Antibody Fv variants against Nitrosomonas europaea ribonuclease 3

An arginine on a loop, between a histidine and a proline, marks this binding site on the RNase III domain of ribonuclease 3 from Nitrosomonas europaea. The binder is an antibody Fv. Nothing here has been measured in the lab: the structures are computer models, and each effect is judged from the predicted interface.

Target sequence: YAVFLQKLGYTFKQPDLLREALTHRSLGFPNNERFEFLGDSVLNCAVSTLLFKRFPSLPEGDLTRLRANFVNQQALHRLASALGIGELILLGEGERKSGGHHRPSILANAVEAIIGAIYLESG

Starting design: VH: QVQLVQSGAEVKKPGASVKVSCKASGYDFIYDLMNWVRQAPGQGLEWMGEIYPEKGDTYYDEKFQGRVTMTRDTSISTAYMELSRLRSDDTAVYYCAREEDGDDGGMDYWGQGTTVTVSS VL: DIQMTQSPSFLSASVGDRVTITCRASQSIRYYLAWYQQKPEKAPKRLIYKASNLDSGVPSRFSGSGSGTEFTLTISSLQPEDFATYYCQQDSKKPKTFGQGTKLEIK

Predicted starting complex, target first:
Amino acid sequence: YAVFLQKLGYTFKQPDLLREALTHRSLGFPNNERFEFLGDSVLNCAVSTLLFKRFPSLPEGDLTRLRANFVNQQALHRLASALGIGELILLGEGERKSGGHHRPSILANAVEAIIGAIYLESG
Amino acid sequence: QVQLVQSGAEVKKPGASVKVSCKASGYDFIYDLMNWVRQAPGQGLEWMGEIYPEKGDTYYDEKFQGRVTMTRDTSISTAYMELSRLRSDDTAVYYCAREEDGDDGGMDYWGQGTTVTVSS
Amino acid sequence: DIQMTQSPSFLSASVGDRVTITCRASQSIRYYLAWYQQKPEKAPKRLIYKASNLDSGVPSRFSGSGSGTEFTLTISSLQPEDFATYYCQQDSKKPKTFGQGTKLEIK
Repeated sequence: YAVFLQKLGYTFKQPDLLREALTHRSLGFPNNERFEFLGDSVLNCAVSTLLFKRFPSLPEGDLTRLRANFVNQQALHRLASALGIGELILLGEGERKSGGHHRPSILANAVEAIIGAIYLESG
Repeated sequence: QVQLVQSGAEVKKPGASVKVSCKASGYDFIYDLMNWVRQAPGQGLEWMGEIYPEKGDTYYDEKFQGRVTMTRDTSISTAYMELSRLRSDDTAVYYCAREEDGDDGGMDYWGQGTTVTVSS
Repeated sequence: DIQMTQSPSFLSASVGDRVTITCRASQSIRYYLAWYQQKPEKAPKRLIYKASNLDSGVPSRFSGSGSGTEFTLTISSLQPEDFATYYCQQDSKKPKTFGQGTKLEIK
């Protein structure tokens, strides 16, 4: 976790939030699905705010398309790989054996879940 | 539109091997799971295993462990299932079936099936 | 491994009937269950995913319910094209497993 926390630049006051955000559904409940739901909203809001300020002349349709490029599964998967999330993700035995630790959906969802956990802790 | 087209019917003798192909089109082949399911005559569906095409990771049902090999060729968007040391009770229709990554909904598109008959 | 048990294995019914097929899991699968329809000599077709979500193009007379270990597929008014074999399948843990099937025939 130490190398990951350095790359993330955020220190959790409640380590169980990070653990839950890293817990895939293949391990049962609680898992990161609800954190992902929250984190998706937070991420979209943050990227929308940045694009609004950076590109004041772009119409809404172009902003929406541009936002999708920053928050799509491929983009989040690349971010997850750069952060080494695959080494930290908590998976059920079958899911890990089948390669879940490098599955794009699983890793992208974990990024969103971590964002949701940060938001819950820091507001 | 998603389409899975399988190789043609095969007749084999006991002890032989069979390799069934499944060519995918209409989606990004390397990022969705490919399942293999078989059905003996008059019987139910039996999950054999899956492959994640990007990295080639596989998971096999223990019933087939040691006899089944699932592979893919990402350059032609094709998955393969090879079953060795065939027995008469391996006579079945073999299906490939896509599972969309992130959907968590099971197998949404199926190939037409490949009949494999094992007889002396 | 998670065992999936369907009941009944065989069902005889008339056009217009309401039919219910039950699927039980040997341990909780929460809602990670799909229902498939298979007609003779055809590949299975997914009807329902995640216990209750109707797949695209599936008639509204089909519905799914349940969570945990007990699930039902309901056809509210049976049509001639609904005579088929129905399978449940869990997607909670590997290996993925199917129920043994329910053959629905015309009375």

Numbering is sequential along each chain rather than by an antibody scheme. In the starting model, the heavy chain covers that arginine, target Arg103, and its neighbours His102, Pro104 and Ser105. The light chain meets target Arg25, Glu33 and Glu95, all on helices. Each trial makes a substitution in the working design, the best one so far, and is compared with it.

The heavy-chain Tyr31Asp variant should bind the target about as well as the starting design. In CDR-H1, the tyrosine rests against target Pro104, whereas the aspartate finds no lasting partner. Heavy-chain Asp101 gains a salt bridge to target Arg103 and loses part of its hold on Ser105, so the changes may offset each other. Tyrosine stays.

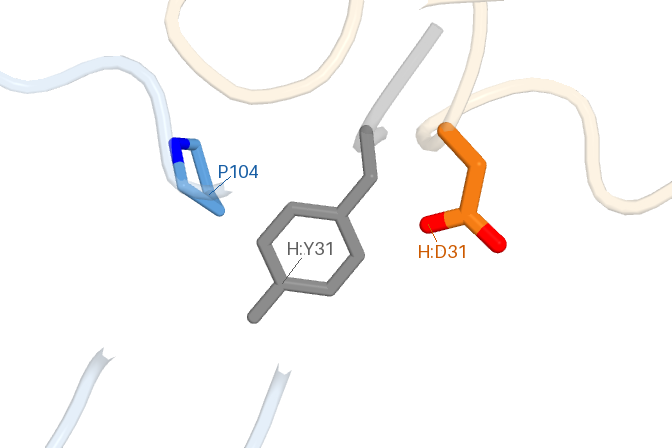
Heavy-chain Tyr31Asp, with the old side chain in gray, the new one in orange and target Pro104 in blue. Only one of the repeated predictions is pictured each time, with dashes for its possible hydrogen bonds; only those that persist from model to model count as bonds in the text.

The heavy-chain Tyr31Leu form is predicted to grip the target less tightly. Leucine is hydrophobic enough in principle to replace the ring against target Pro104, but the complex cannot be modelled reliably, so contacts offer no explanation. It is not kept.

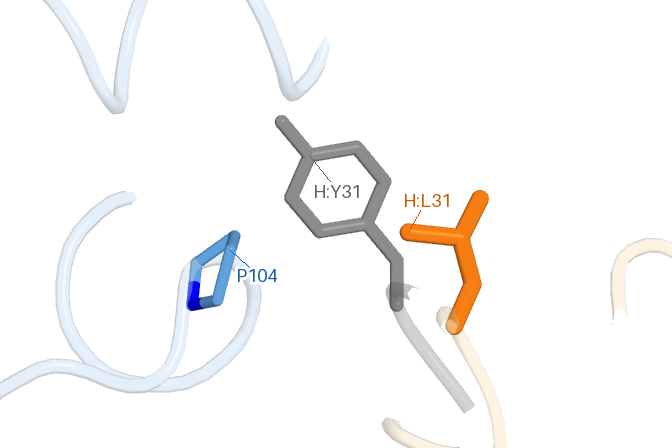
Heavy-chain Tyr31Leu beside target Pro104.

The binder with heavy-chain Tyr31Gly should bind about as avidly as the working design, which stays unchanged. Contact with target Pro104 disappears, and heavy-chain Asp101 shifts toward target Arg103 just as it does with Tyr31Asp. The ring therefore seems dispensable, although not every replacement is tolerated.

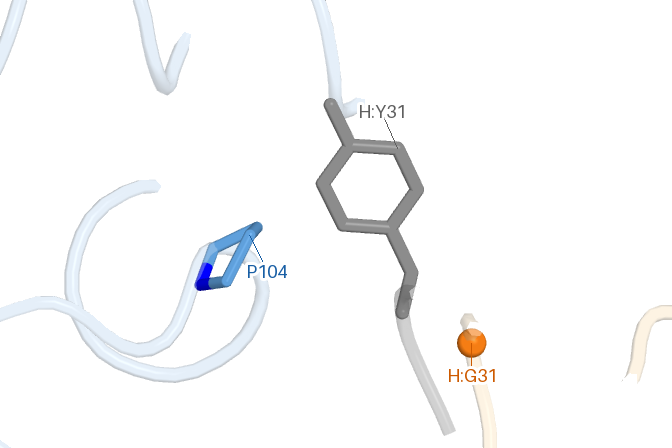
Heavy-chain Tyr31Gly beside target Pro104.

The heavy-chain Leu33Asp variant is dropped, with worse predicted binding. This CDR-H1 leucine lies against target Arg103. An aspartate might seem a natural partner for arginine, but the variant has no dependable modelled placement. Nonpolar contact with the arginine may matter more here than an opposite charge.

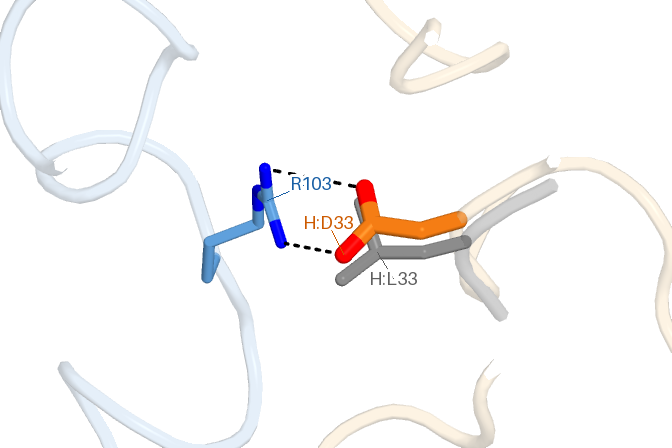
Heavy-chain Leu33Asp beside target Arg103.

The heavy-chain Tyr52Trp variant should bind far less tightly than the working design and is set aside. The CDR-H2 tyrosine fits against target His102 and Arg103. With tryptophan, the binder's position becomes uncertain, perhaps because the larger ring cannot fit against this loop.

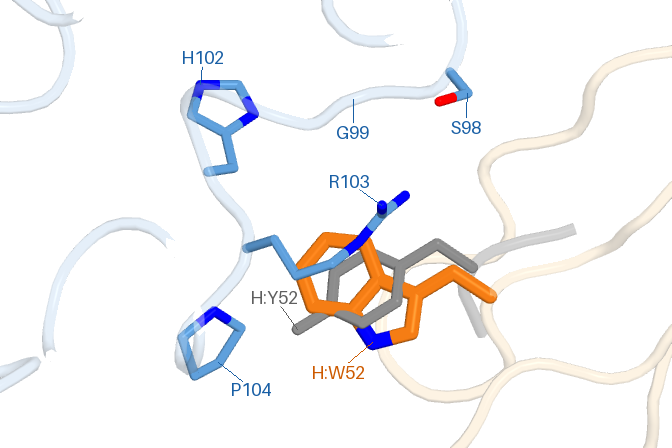
Heavy-chain Tyr52Trp with target Ser98, Gly99, His102, Arg103 and Pro104.

The heavy-chain Tyr52Gln form is expected to grip far less tightly, and again no trustworthy complex emerges. Flexible, polar glutamine lacks the broad face that tyrosine offers to target His102 and Arg103. Together, the two substitutions suggest a need for an aromatic ring of about tyrosine's size. Tyrosine is retained.

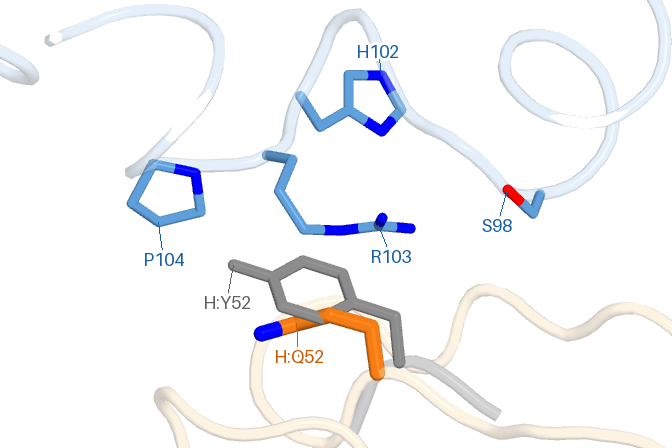
Heavy-chain Tyr52Gln with target Ser98, His102, Arg103 and Pro104.

The binder with light-chain Lys94Arg should bind more avidly, and it becomes the working design. The CDR-L3 lysine touches target Gly94, forms a salt bridge with Glu95 and hydrogen-bonds to Ser98. Arginine preserves all of this and adds close packing against Glu95 and Ser98, so its flat guanidinium group plausibly covers this helix better. The gain comes although the like charge of target Arg103 remains nearby and light-chain Asp91 loses its salt bridge to target Arg25. Heavy-chain Asp104 also ceases to sit near target Glu33, which may ease repulsion.

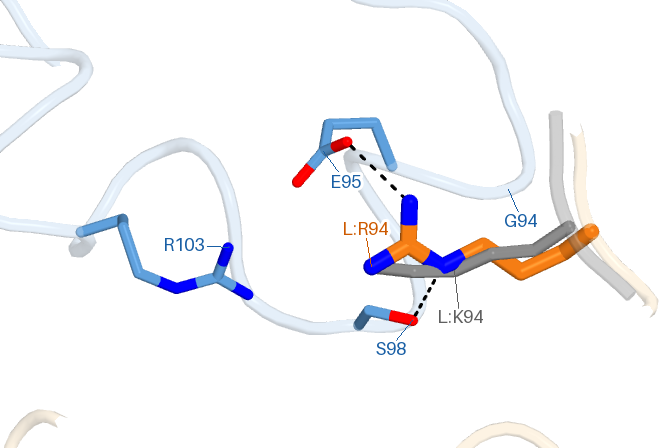
Light-chain Lys94Arg with target Gly94, Glu95, Ser98 and Arg103.

The light-chain Ser92Gln variant is a keeper, predicted to bind better. Both serine and glutamine only graze target Arg25 from CDR-L3, but neighbouring light-chain Asp91 recovers its salt bridge to that arginine. The benefit may therefore be indirect, arising from how the loop presents the aspartate.

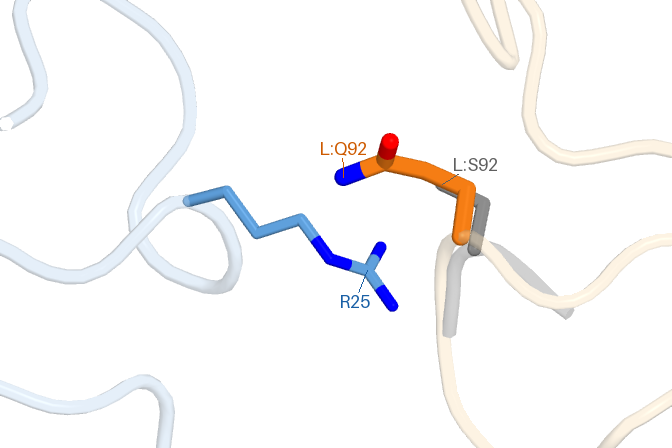
Light-chain Ser92Gln beside target Arg25.

The light-chain Tyr31Ser variant should bind about as well as the working design and is not adopted. Neither side chain engages the target consistently from this CDR-L1 position. Light-chain Asp91 loses its backbone hydrogen bond to target Arg25, apparently at little cost.

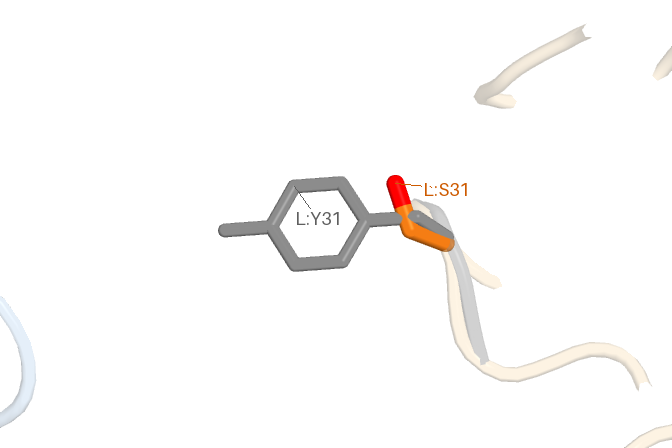
Light-chain Tyr31Ser, with no target residue close enough to draw.

The heavy-chain Asp101Trp form is predicted to grip far less tightly and is discarded. In the working design, this CDR-H3 aspartate hydrogen-bonds to target Gln73 and to both the side chain and backbone of Ser105. The variant cannot be placed with confidence. Tryptophan cannot accept those bonds, and its bulk probably suits this polar spot poorly.

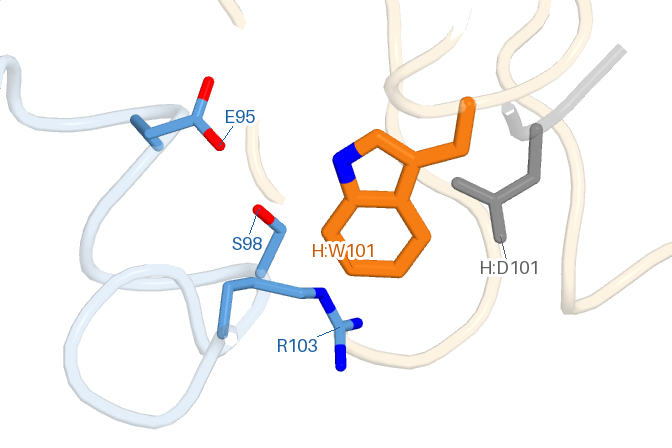
Heavy-chain Asp101Trp, with the old binder laid onto the new pose and target Glu95, Ser98 and Arg103 drawn.

The binder with light-chain Arg30Tyr should bind about as avidly as the working design. In CDR-L1, a salt bridge to target Glu33 gives way to ring contact with target Gly28 and Phe29. Heavy-chain Asp103 gains a hydrogen bond to target Asn109 but approaches the acidic Glu33 and Glu36, while heavy-chain Asp104 loses its salt bridge to target Arg25. The trade appears even, and arginine stays.

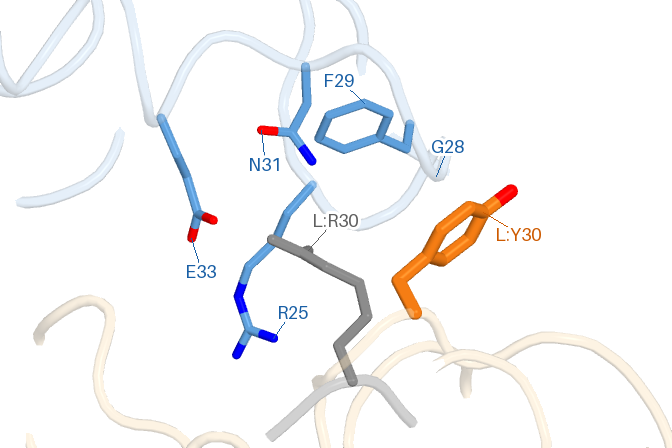
Light-chain Arg30Tyr with target Arg25, Gly28, Phe29, Asn31 and Glu33.

Heavy-chain Tyr31Leu, now tried on the light-chain Lys94Arg/Ser92Gln background, is dropped for worse predicted binding. Leucine only brushes target Pro104, where tyrosine sits snugly. Heavy-chain Asp101 loses its hydrogen bond to target Gln73 and its packing against Ser105, and heavy-chain Gly102 loses its backbone bond to that serine. Gains elsewhere, including a hydrogen bond from heavy-chain Asp57 to target His102, do not compensate. Since aspartate and glycine are tolerated in the earlier trials, the cost more likely lies in disturbing CDR-H3 than in removing the ring.

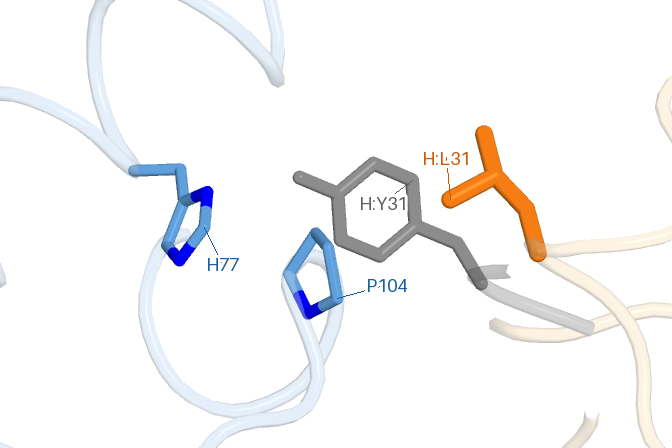
Heavy-chain Tyr31Leu with target His77 and Pro104.

The heavy-chain Glu54Tyr variant should bind more tightly and is carried forward. The CDR-H2 glutamate scarcely reaches target His102, whereas tyrosine settles against it, and heavy-chain Tyr52 gains contact with target Gly99. An aromatic face is a good partner for a histidine ring and likely extends the fit around this loop.

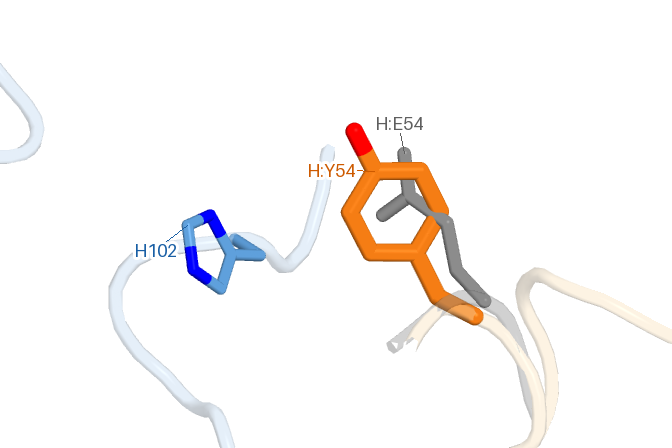
Heavy-chain Glu54Tyr beside target His102.

The heavy-chain Asp57Ala form is expected to grip about as tightly as the working design. The CDR-H2 aspartate lies against target Ser98 and Gly99, while alanine reaches only Ser98. The carboxylate seems to add little in this background, but with nothing gained, aspartate remains.

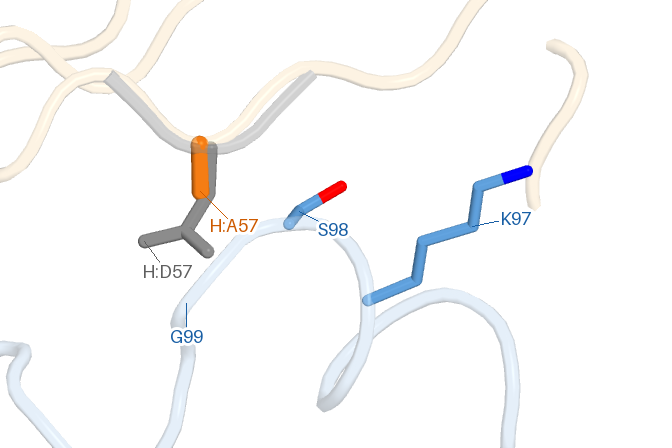
Heavy-chain Asp57Ala with target Lys97, Ser98 and Gly99.

The binder with light-chain Tyr32Asn should bind less avidly and is not kept. The CDR-L1 tyrosine leans on target Arg25 and hydrogen-bonds to Glu33, while asparagine makes only glancing contact with Arg25. The salt bridge to that arginine passes from heavy-chain Asp104 to Asp103, and the like-charged light-chain Arg30 ends up near it. Heavy-chain Lys55 also loses touch with target His102. Asparagine is probably too short to do both of tyrosine's jobs.

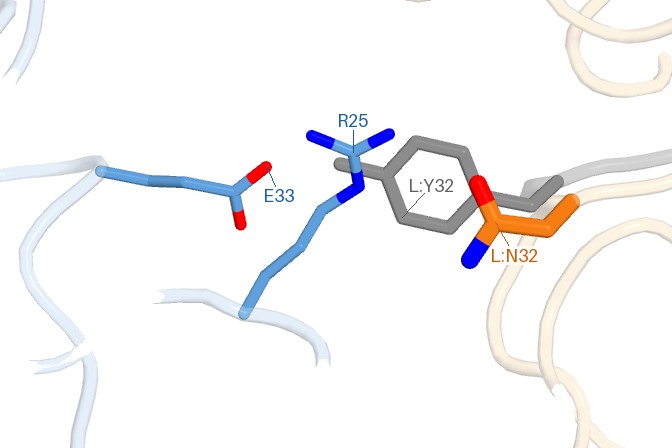
Light-chain Tyr32Asn with target Arg25 and Glu33.

The heavy-chain Glu50His variant is dropped, though predicted binding is only slightly worse. Histidine keeps this CDR-H2 position's hydrogen bond to target Ser98 and adds packing against it, but light-chain Arg94 loses its own bond to that serine. This loss may just outweigh the gains, which include new light-chain contacts with target Glu33 and Arg25.

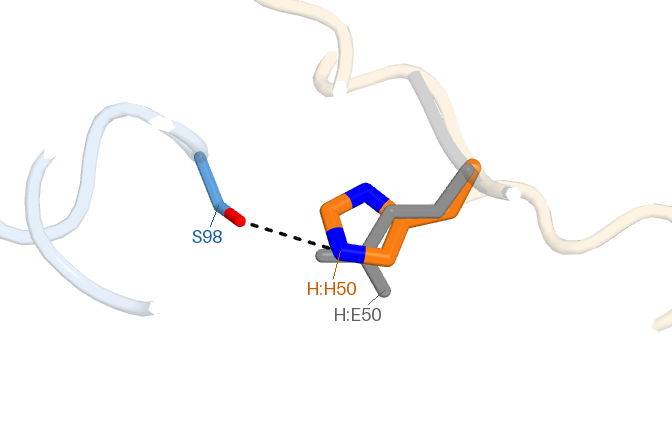
Heavy-chain Glu50His beside target Ser98.

The heavy-chain Gly102Ser variant should bind more tightly and is adopted. Glycine's backbone hydrogen bond to target Ser105 is lost, and serine only skims target Arg103 and Ser105, so its own contacts do not explain the gain. Elsewhere in CDR-H3, heavy-chain Asp101 now meets target Pro104, and heavy-chain Asp103 touches and hydrogen-bonds to target His24, although heavy-chain Asp104 loses its salt bridge to target Arg25. Serine, being less flexible than glycine, may favor a loop shape that places its neighbours better.

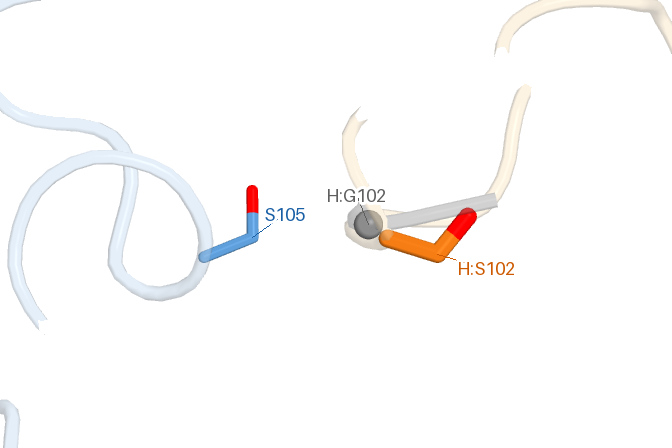
Heavy-chain Gly102Ser beside target Ser105.

The best design overall combines heavy-chain Glu54Tyr/Gly102Ser with light-chain Ser92Gln/Lys94Arg. It is predicted to bind far better than the starting design, and its interface is modelled with confidence.

Final design: VH: QVQLVQSGAEVKKPGASVKVSCKASGYDFIYDLMNWVRQAPGQGLEWMGEIYPYKGDTYYDEKFQGRVTMTRDTSISTAYMELSRLRSDDTAVYYCAREEDSDDGGMDYWGQGTTVTVSS VL: DIQMTQSPSFLSASVGDRVTITCRASQSIRYYLAWYQQKPEKAPKRLIYKASNLDSGVPSRFSGSGSGTEFTLTISSLQPEDFATYYCQQDQKRPKTFGQGTKLEIK

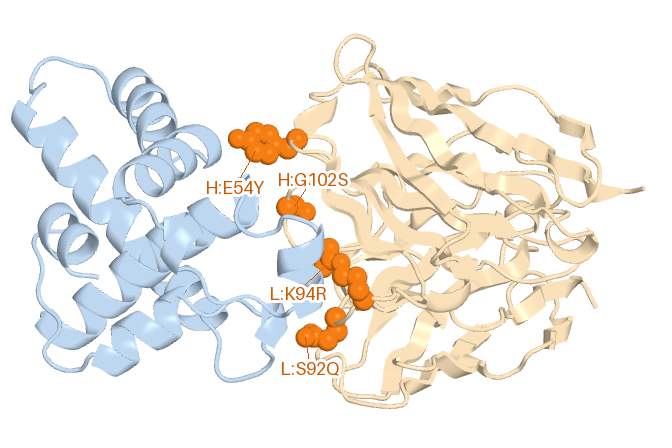
The whole final complex, with the target in pale blue, the binder in pale orange and side chains that differ from the start as orange spheres.

Around target His102 and Arg103, the predictions favor aromatic and nonpolar cover from heavy-chain Tyr52, Tyr54 and Leu33. Target Gln73 and Ser105 suit a small hydrogen-bond acceptor, heavy-chain Asp101, with serine preferred to glycine next to it. Target Glu95 and Ser98 are better served by arginine than lysine at light-chain position 94. Target Arg25 and Glu33 favor the ring and hydroxyl of light-chain Tyr32, with light-chain Asp91 supplying a salt bridge to the arginine, apparently helped by the adjacent Gln92.

The models leave some freedom at heavy-chain positions 31 and 57 and light-chain positions 30 and 31. They argue most strongly against tryptophan or glutamine at heavy-chain position 52 and tryptophan at 101. They also disfavor heavy-chain Leu31 and Asp33, light-chain Asn32 and, mildly, heavy-chain His50.